Designing a minibinder against riboflavin synthase

The target is riboflavin synthase from Actinomycetota, possibly a single domain of it: MFTGIIEELGEIVSFEPNGEAWRLTVRGPLAVSDASHGDSIAVNGLCLTVVDQTADAFTADVMQVSVDMSTLGDRRAGDRVNLERAAAVGDRLGGHIVQGHIDGTATVLAITEGDGQRTVRCSLDDEHARLVTTKGSIAVDGISLTVSGISEAGAAEQWFEVSLIPETLASTTLGFRAVGDRVNIETDIVARHVERMLQVEATR

The starting binder has 75 residues: GVERMFELLAIFESFVTPLQARRVRRKLRELVAAGEDDLAIEVFKTAAYMVYDRLKGQGDPALERFMAEVDEFLQ

Co-folded model of the target and the binder:
Amino acid sequence: MFTGIIEELGEIVSFEPNGEAWRLTVRGPLAVSDASHGDSIAVNGLCLTVVDQTADAFTADVMQVSVDMSTLGDRRAGDRVNLERAAAVGDRLGGHIVQGHIDGTATVLAITEGDGQRTVRCSLDDEHARLVTTKGSIAVDGISLTVSGISEAGAAEQWFEVSLIPETLASTTLGFRAVGDRVNIETDIVARHVERMLQVEATR
Amino acid sequence: GVERMFELLAIFESFVTPLQARRVRRKLRELVAAGEDDLAIEVFKTAAYMVYDRLKGQGDPALERFMAEVDEFLQ
């Protein structure tokens, strides 16, 4: 389990086929400072299991389905990635509950500056639109963010917006994402539960 | 507090079907009974905004007044 509070910007050292899976090595001195084999680290919001480590990097095996469901297939050596270590049982939680299970990807549609903030508009698949609410939580590249705007219900093209303060821009991938870039999305587990409670017509 | 949340929930129930209202009220009562007050408030906030986002295009002044009260409560 994660909180969506990014601890470190890491760097991909290598990302290569390994049999039917993939092997990913990421430089992240903070992330590995107390890591052990079997620990979980989120990479752009994707929960990965540590299989090996050095003083400043860890290696994880990645299933093809995780590559297909995420932006990981877009990544190559040198790319920077958001890192967060898994929360221990009983830790205080910043952000919101982030499982590290990517629901899909979104495309950055627009970036606007104003009021000391950057607003990023992202595409939103129809299947996820019911789960994203004004002032709700969403994880973008593993970053816990508050939704500042959404498309109207029934719009032909669905979108959401988040507004980013300078600290988030300086310390995460969202500081250098551009229009056209893809990002990982995880919808809020609370919103999924609430949607089930409100889904009367679909269960009739 | 949770007392205020339940006052607002009574208003919320006028914007949804009786079955939806029952499900939300039951869940909030379960969470409060388990000592999960913060999670109950988050569930209520999520339900309120989900309904608001779906209905706001109707121009209902009662809905707008309700959401203003929800926003005040969440401060």
């Amino acid at each position: 389990m994660f909180t969506g509070i990014i601890e470190e910007l890491g760097e991909i050292v290598s990302f290569e086929p390994n049999g039917e899976a993939w092997r990913l090595t990421v430089r992240g001195p903070l992330a590995v400072s107390d890591a052990s084999h079997g620990d979980s680290i989120a990479v752009n919001g994707l929960c990965l299991t540590v299989v090996d480590q050095t003083a400043d990097a860890f290696t994880a095996d990645v299933m093809q389905v995780s590559v297909d469901m995420s932006t990981l297939g877009d990544r190559r050596a040198g790319d920077r990635v958001n890192l967060e270590r898994a929360a221990a049982v009983g830790d205080r939680l910043g952000g919101h509950i982030v499982q590290g299970h990517i629901d899909g990807t979104a495309t950055v549609l627009a970036i606007t500056e104003g009021d000391g903030q950057r607003t990023v508009r992202c595409s939103l698949d129809d299947e996820h639109a019911r789960l994203v609410t004004t002032k709700g939580s969403i994880a973008v590249d593993g970053i816990s963010l508050t939704v500042s705007g959404i498309s109207e219900a029934g719009a032909a093209e669905q979108w959401f917006e988040v507004s980013l303060i300078p600290e988030t821009l300086a310390s995460t991938t969202l500081g250098f994402r551009a229009v056209g870039d893809r990002v990982n999305i995880e919808t809020d587990i609370v919103a999924r539960h609430v949607e089930r409670m409100l889904q009367v017509e679909a269960t009739r | 507090g949770v007392e205020r949340m339940f006052e607002l929930l009574a208003i919320f129930e006028s914007f949804v079907t009786p079955l939806q209202a029952r499900r939300v009220r039951r869940k909030l009562r379960e969470l409060v009974a388990a000592g999960e007050d913060d999670l109950a408030i988050e569930v209520f906030k999520t339900a309120a905004y989900m309904v608001y986002d779906r209905l706001k295009g109707q121009g209902d002044p009662a809905l707008e007044r309700f959401m203003a009260e929800v926003d005040e409560f969440l401060q």

Nothing here was measured in a lab; structures and effects alike are computed predictions.

Is the effect of K27S on affinity enhancing, neutral or detrimental, compared with the starting binder?

Prediction: Enhancing. Lys27, in the binder's second helix, lies against the target's Met197. Serine keeps that contact and adds a hydrogen bond to the target's His193. The binder's Val24, Glu42 and Val43 also pick up contacts, with the target's Met197, Val190 and His193 respectively, which suggests that a short polar side chain lets the helices settle closer. This design becomes the parent sequence.

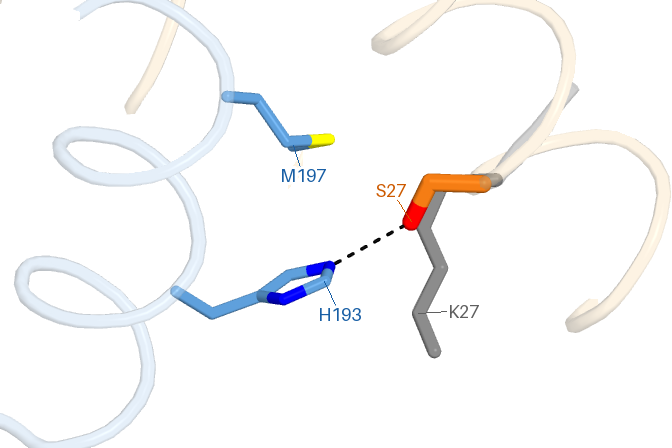
K27S beside the target's His193 and Met197, with the old side chain gray, the new one orange and target residues blue. Each close-up shows one of several predicted models, with close polar atoms joined by dashes; only those that persist from model to model count as bonds in the text.

Does K56R leave the binder holding the target better or worse than the parent sequence does?

Prediction: Neither; binding looks about equal. Lys56, in the binder's third helix, only grazes the target's Thr134. Arginine also reaches the target's Ile150 and Ser151, but just as lightly, and the binder's Gln20 gains a contact with the target's Val200. These additions seem too small to matter, and Lys56 stays.

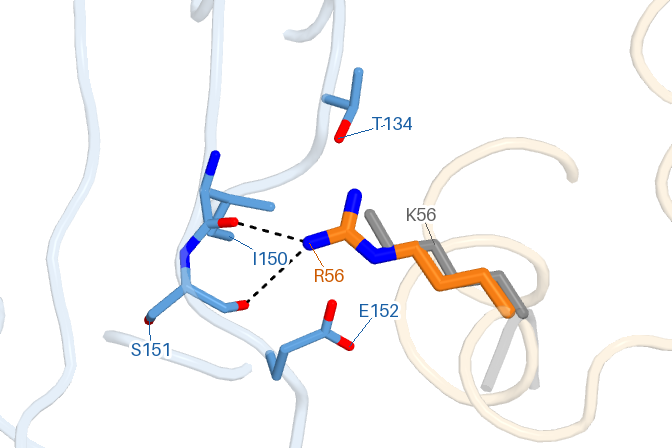
K56R with the target's Thr134, Ile150, Ser151 and Glu152.

True or false: L19I changes binding to the target very little.

Prediction: True. Leu19, in the binder's second helix, rests on the target's Val200, whereas isoleucine finds no lasting partner. This hydrophobic contact with a target loop appears dispensable. The parent sequence is unchanged.

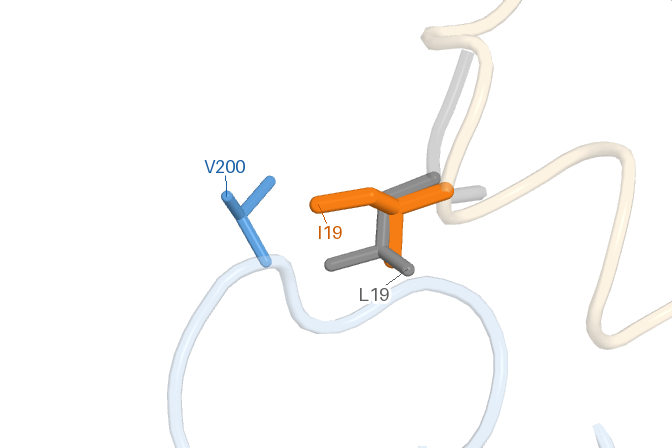
L19I near the target's Val200.

Does Y49T weaken or strengthen the binder's association with the target?

Prediction: Weakens it. Tyr49, in the binder's third helix, lies across the target's Thr134 and Lys135 and hydrogen-bonds to the lysine. Threonine merely brushes the target's Thr133 and Thr134. It is probably too short to replace the ring's broad surface or its outlying hydroxyl, so Tyr49 is kept.

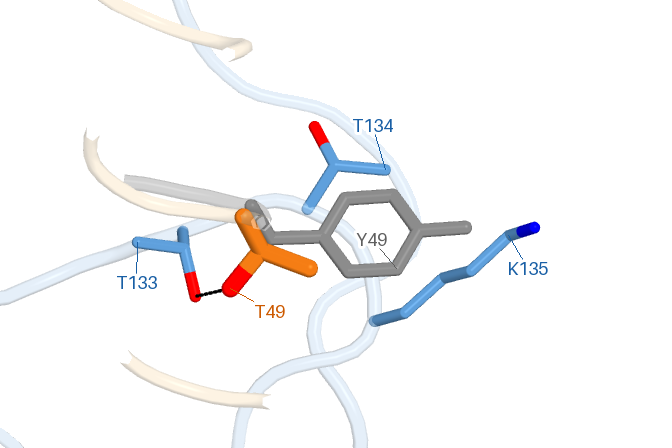
Y49T with the target's Thr133, Thr134 and Lys135.

How would you classify the effect of V51I on affinity: enhancing, neutral or detrimental?

Prediction: Neutral. Val51, in the binder's third helix, hardly reaches the target's Leu198. Isoleucine, one carbon larger, makes proper contact, but the binder's Gln20 and Met50 already cover that leucine, which may leave little to gain. Val51 remains.

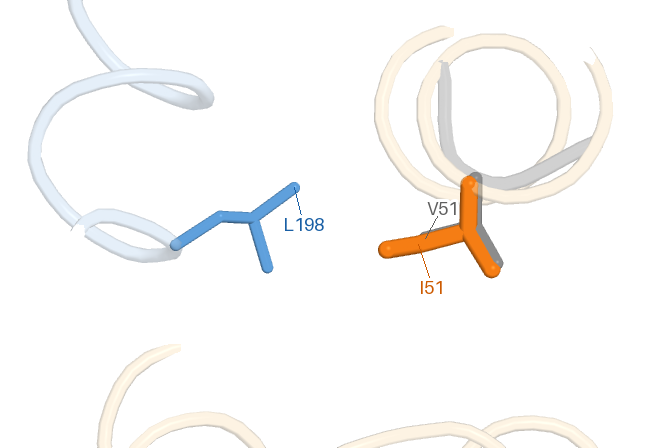
V51I beside the target's Leu198.

Is binding better or worse with D71E than with the parent sequence?

Prediction: Neither; the two look much the same. Asp71, in the binder's fourth helix, forms a salt bridge with the target's Lys135. Glutamate keeps the charge but loses the pairing. The bridge seems to contribute little, as is common where water competes for both partners. The substitution is not carried forward.

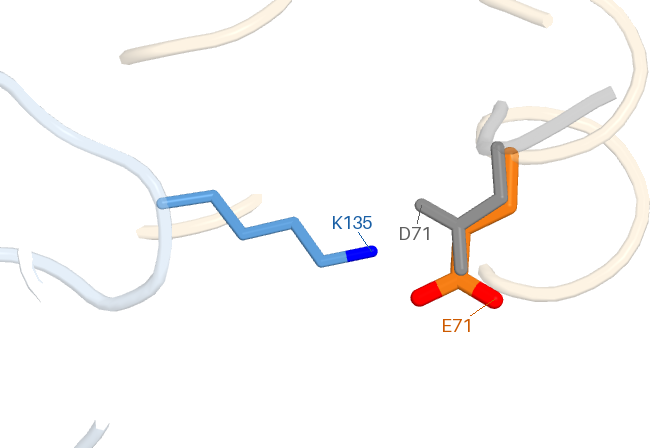
D71E near the target's Lys135.

True or false: compared with the parent sequence, V24L makes little difference to binding.

Prediction: False; binding deteriorates. Valine and leucine at this position in the binder's second helix both touch the target's Met197, but with leucine the binder's Val43 loses its contact with the target's His193. The extra bulk may hold the neighbouring helix away from the target. Val24 stays.

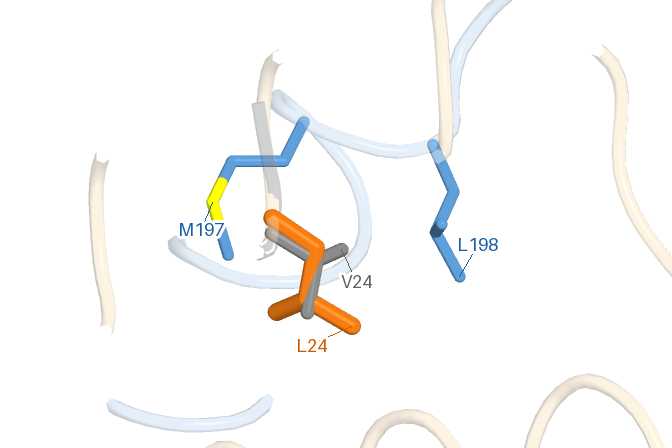
V24L with the target's Met197 and Leu198.

Does the A47L/Y49M design weaken or strengthen the association?

Prediction: Weakens it greatly. Both positions lie in the binder's third helix. Ala47 only skims the target's Val194, while leucine presses against both Val194 and Leu198. Methionine at 49 still touches the target's Lys135 but gives up tyrosine's hydrogen bond and its contact with Thr134. Meanwhile the binder's Val24 and Ser27 come off the target's Met197, and Ser27 loses its bond to His193. Crowding at 47, loss of the ring at 49, or both could be responsible. Neither substitution is kept.

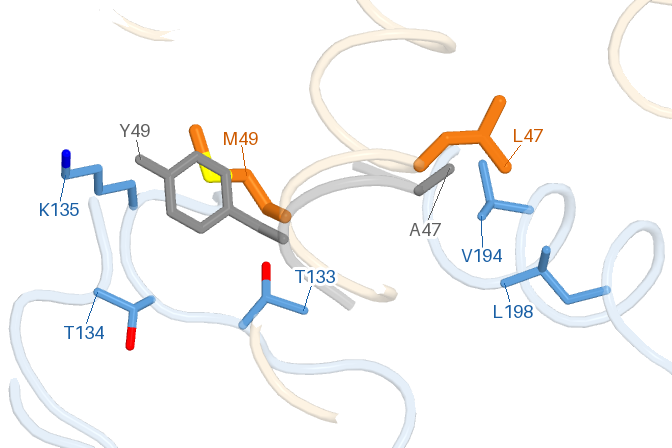
A47L/Y49M with the target's Thr133, Thr134, Lys135, Val194 and Leu198.

Would you call T46V/G57S enhancing, neutral or detrimental for affinity?

Prediction: Enhancing. Thr46, in the binder's third helix, sits on the target's Val190, Ala191 and Val194. Valine keeps these contacts while trading a hydroxyl for a methyl, a plausible fit for so nonpolar a patch, and the binder's Ala47 now rests on Val194 too. Further along the helix, position 57 has no stable contact with the target as either glycine or serine, though serine could stiffen the backbone. The credit cannot be divided, and both substitutions enter the parent sequence.

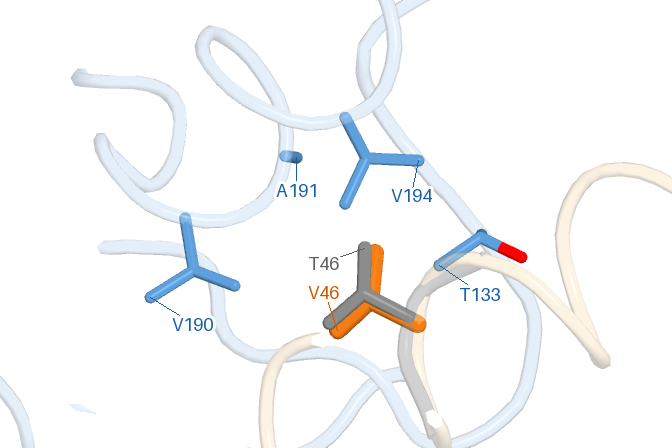
T46V with the target's Thr133, Val190, Ala191 and Val194.

With K56R, does the binder hold the target better or worse than this new parent sequence does?

Prediction: Neither; binding again looks about level. The binder's Lys56 now grazes the target's Glu152. Arginine brushes that residue along with the target's Thr134, Ile150 and Ser151, but forms no salt bridge. A nearby opposite charge is apparently not enough, and lysine is retained.

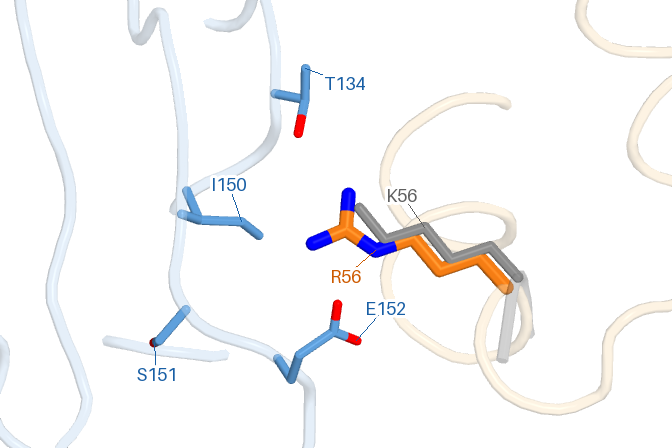
K56R in the new parent sequence, with the target's Thr134, Ile150, Ser151 and Glu152.

True or false: L9N leaves binding almost as it is.

Prediction: True. Position 9, in the binder's first helix, makes no persistent contact with the target as leucine or as asparagine. The binder's Ala47 loses its contact with the target's Val194, seemingly at little cost. The parent sequence keeps Leu9.

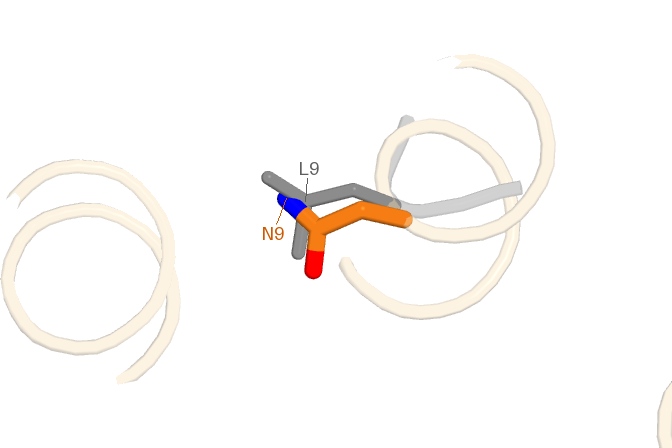
L9N, with no target residue close enough to be drawn.

Does L55K loosen or tighten the binder's association with the target?

Prediction: Tightens it. Neither leucine nor lysine at this position in the binder's third helix holds on to any target residue, so the contacts do not explain the gain. An effect on the binder's own fold or surface charge is possible, but only a guess. Lys55 joins the parent sequence.

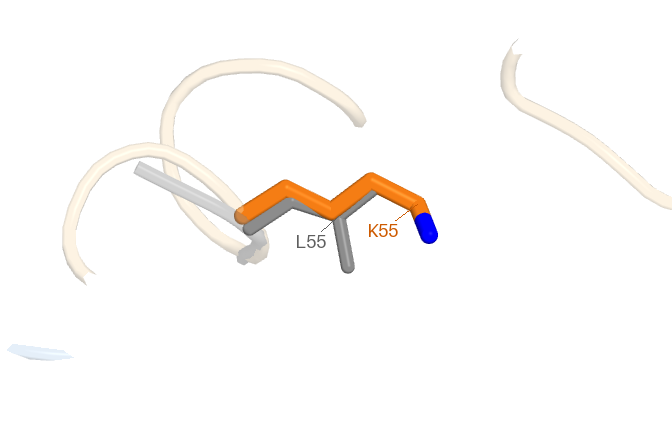
L55K, with no target residue near enough to be shown.

Which describes the effect of A47E on affinity: enhancing, neutral or detrimental?

Prediction: Strongly detrimental. The binder's Ala47 sits against the target's Val194. With glutamate, the binder cannot be placed on the target with any confidence, so there are no new contacts to examine. The likely trouble is a larger, charged side chain in a tight hydrophobic space, where it would shed water without finding a partner. Ala47 stays.

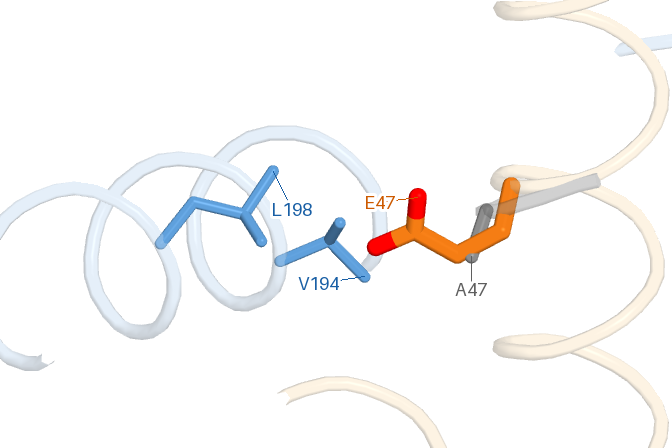
A47E with the target's Val194 and Leu198.

Does the K45N design bind better or worse than the parent sequence?

Prediction: Worse. Lys45, in the binder's third helix, hydrogen-bonds to the backbone of the target's Lys135. Asparagine can also donate hydrogen bonds, but it makes no lasting contact here, presumably for lack of reach. The binder's Ala47 slips off the target's Val194 as well. Lys45 is retained.

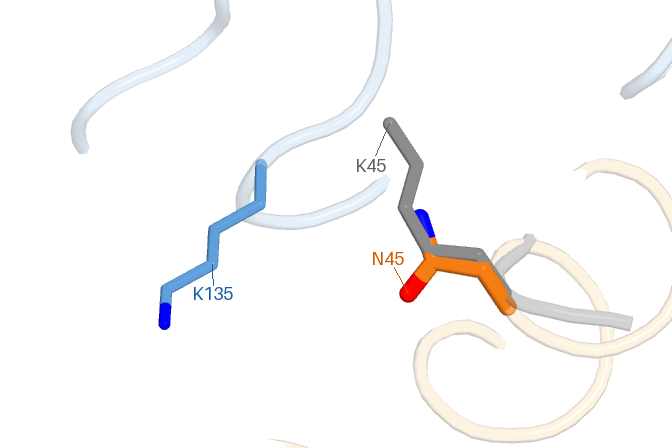
K45N near the target's Lys135.

True or false: L39I has hardly any effect on binding.

Prediction: True. Leu39, in the binder's third helix, makes only glancing contact with the target's Val190, and isoleucine loses even that. There was probably little to lose. The parent sequence stands.

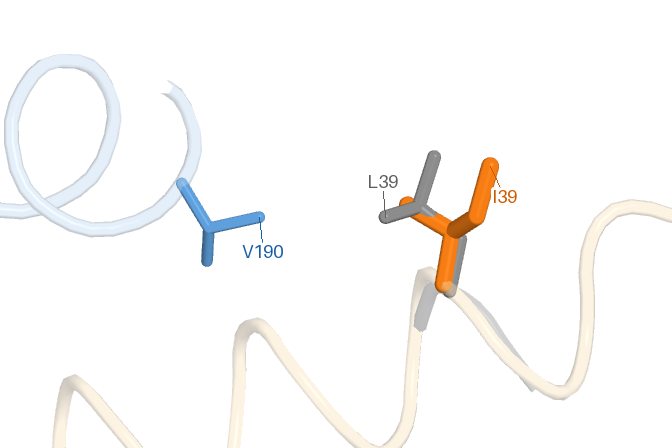
L39I near the target's Val190.

Is the association weaker or stronger with E42M/D53E?

Prediction: Much weaker. Both positions are in the binder's third helix. Methionine at 42 keeps the contact with the target's Val190 and removes a negative charge near the target's Asp188, which sounds helpful. But Asp53 hydrogen-bonds to both the backbone and side chain of the target's Thr134 and touches Ile150, and glutamate exchanges all this for a contact with Thr133. The binder's Val43 gains a contact with Val190, yet its Lys45, Tyr49 and Met50 lose their holds on the target's Lys135 backbone, Thr134 and Leu198 respectively. The longer acid at 53 is the likelier cause, although neither substitution is tested alone. Both are dropped.

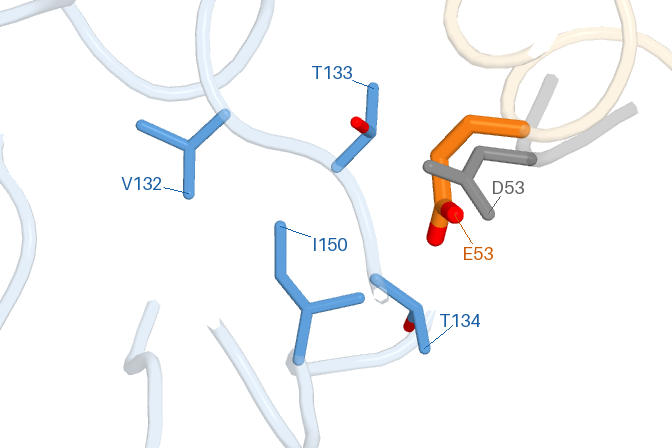
D53E with the target's Val132, Thr133, Thr134 and Ile150.

Is V46Y/A47F enhancing, neutral or detrimental for affinity?

Prediction: Strongly detrimental. Tyrosine at the binder's position 46 keeps valine's contacts, extends to the target's Thr133, Gly136 and Asp188, and hydrogen-bonds to Asp188 and the backbone of Ser137. Phenylalanine at 47 meets the target's Leu198 instead of Val194. The binder's Glu42 and Val43, however, part from the target's Val190 and His193. One ring or both may wedge the helices apart, a reminder that extra contacts need not mean a better fit. Val46 and Ala47 remain.

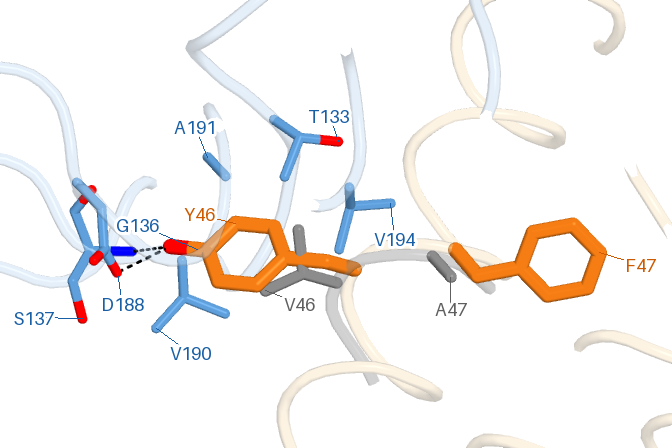
V46Y/A47F with the target's Thr133, Gly136, Ser137, Asp188, Val190, Ala191 and Val194.

Compared with the parent sequence, does the V43A design bind the target better or worse?

Prediction: Worse. Val43, in the binder's third helix, leans on the target's His193. Alanine loses that contact and only brushes the target's Val190 and Val194, while the binder's Ala47 comes away from Val194. Removing two methyl groups probably leaves a gap, so Val43 is kept.

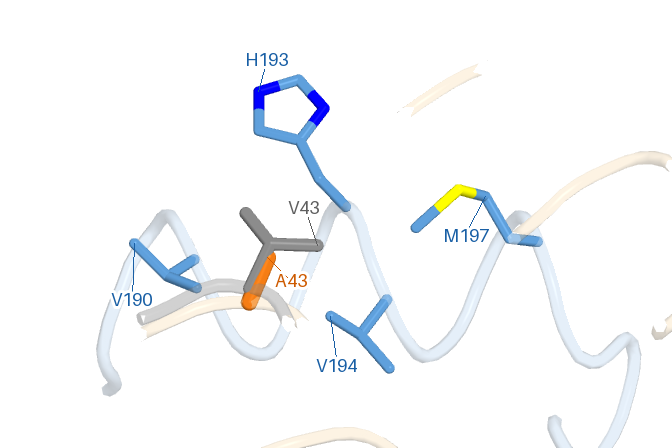
V43A with the target's Val190, His193, Val194 and Met197.

The best design overall carries K27S/T46V/L55K/G57S. Its modelled interface is confident, and it is predicted to bind far better than the starting binder.

Its sequence is: GVERMFELLAIFESFVTPLQARRVRRSLRELVAAGEDDLAIEVFKVAAYMVYDRKKSQGDPALERFMAEVDEFLQ

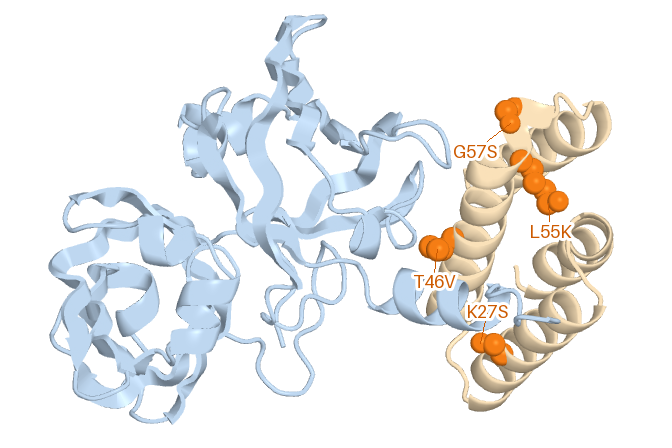
The whole final complex, with the target pale blue, the binder pale orange and the side chains that differ from the start as orange spheres.

What, then, does this target want from a binder? The predictions favor a close, mostly nonpolar fit along the target helix from Val190 to Leu198, using valine at binder positions 24, 43 and 46, alanine at 47 and serine at 27 to bond with His193. Around these, the binder's Met50 spans the target's helix and Thr133, Gln20 and Arg23 hydrogen-bond to the target backbone from Met197 to Gln199, and Arg54 pairs with the target's Glu195, though these four are never varied.

At the target's Thr134 and Lys135, the predictions favor side chains of suitable reach: a long hydrogen-bond donor at binder position 45, a tyrosine ring at 49 and probably a short acid at 53. They also favor Lys55, for reasons the contacts leave open, while the conservative swaps at 19, 39, 51, 56 and 71 matter little. They argue against charge at 47, extra bulk at 24, large side chains at 46 and 47 (tried only in double substitutions), and shorter ones at 43, 45 or 49.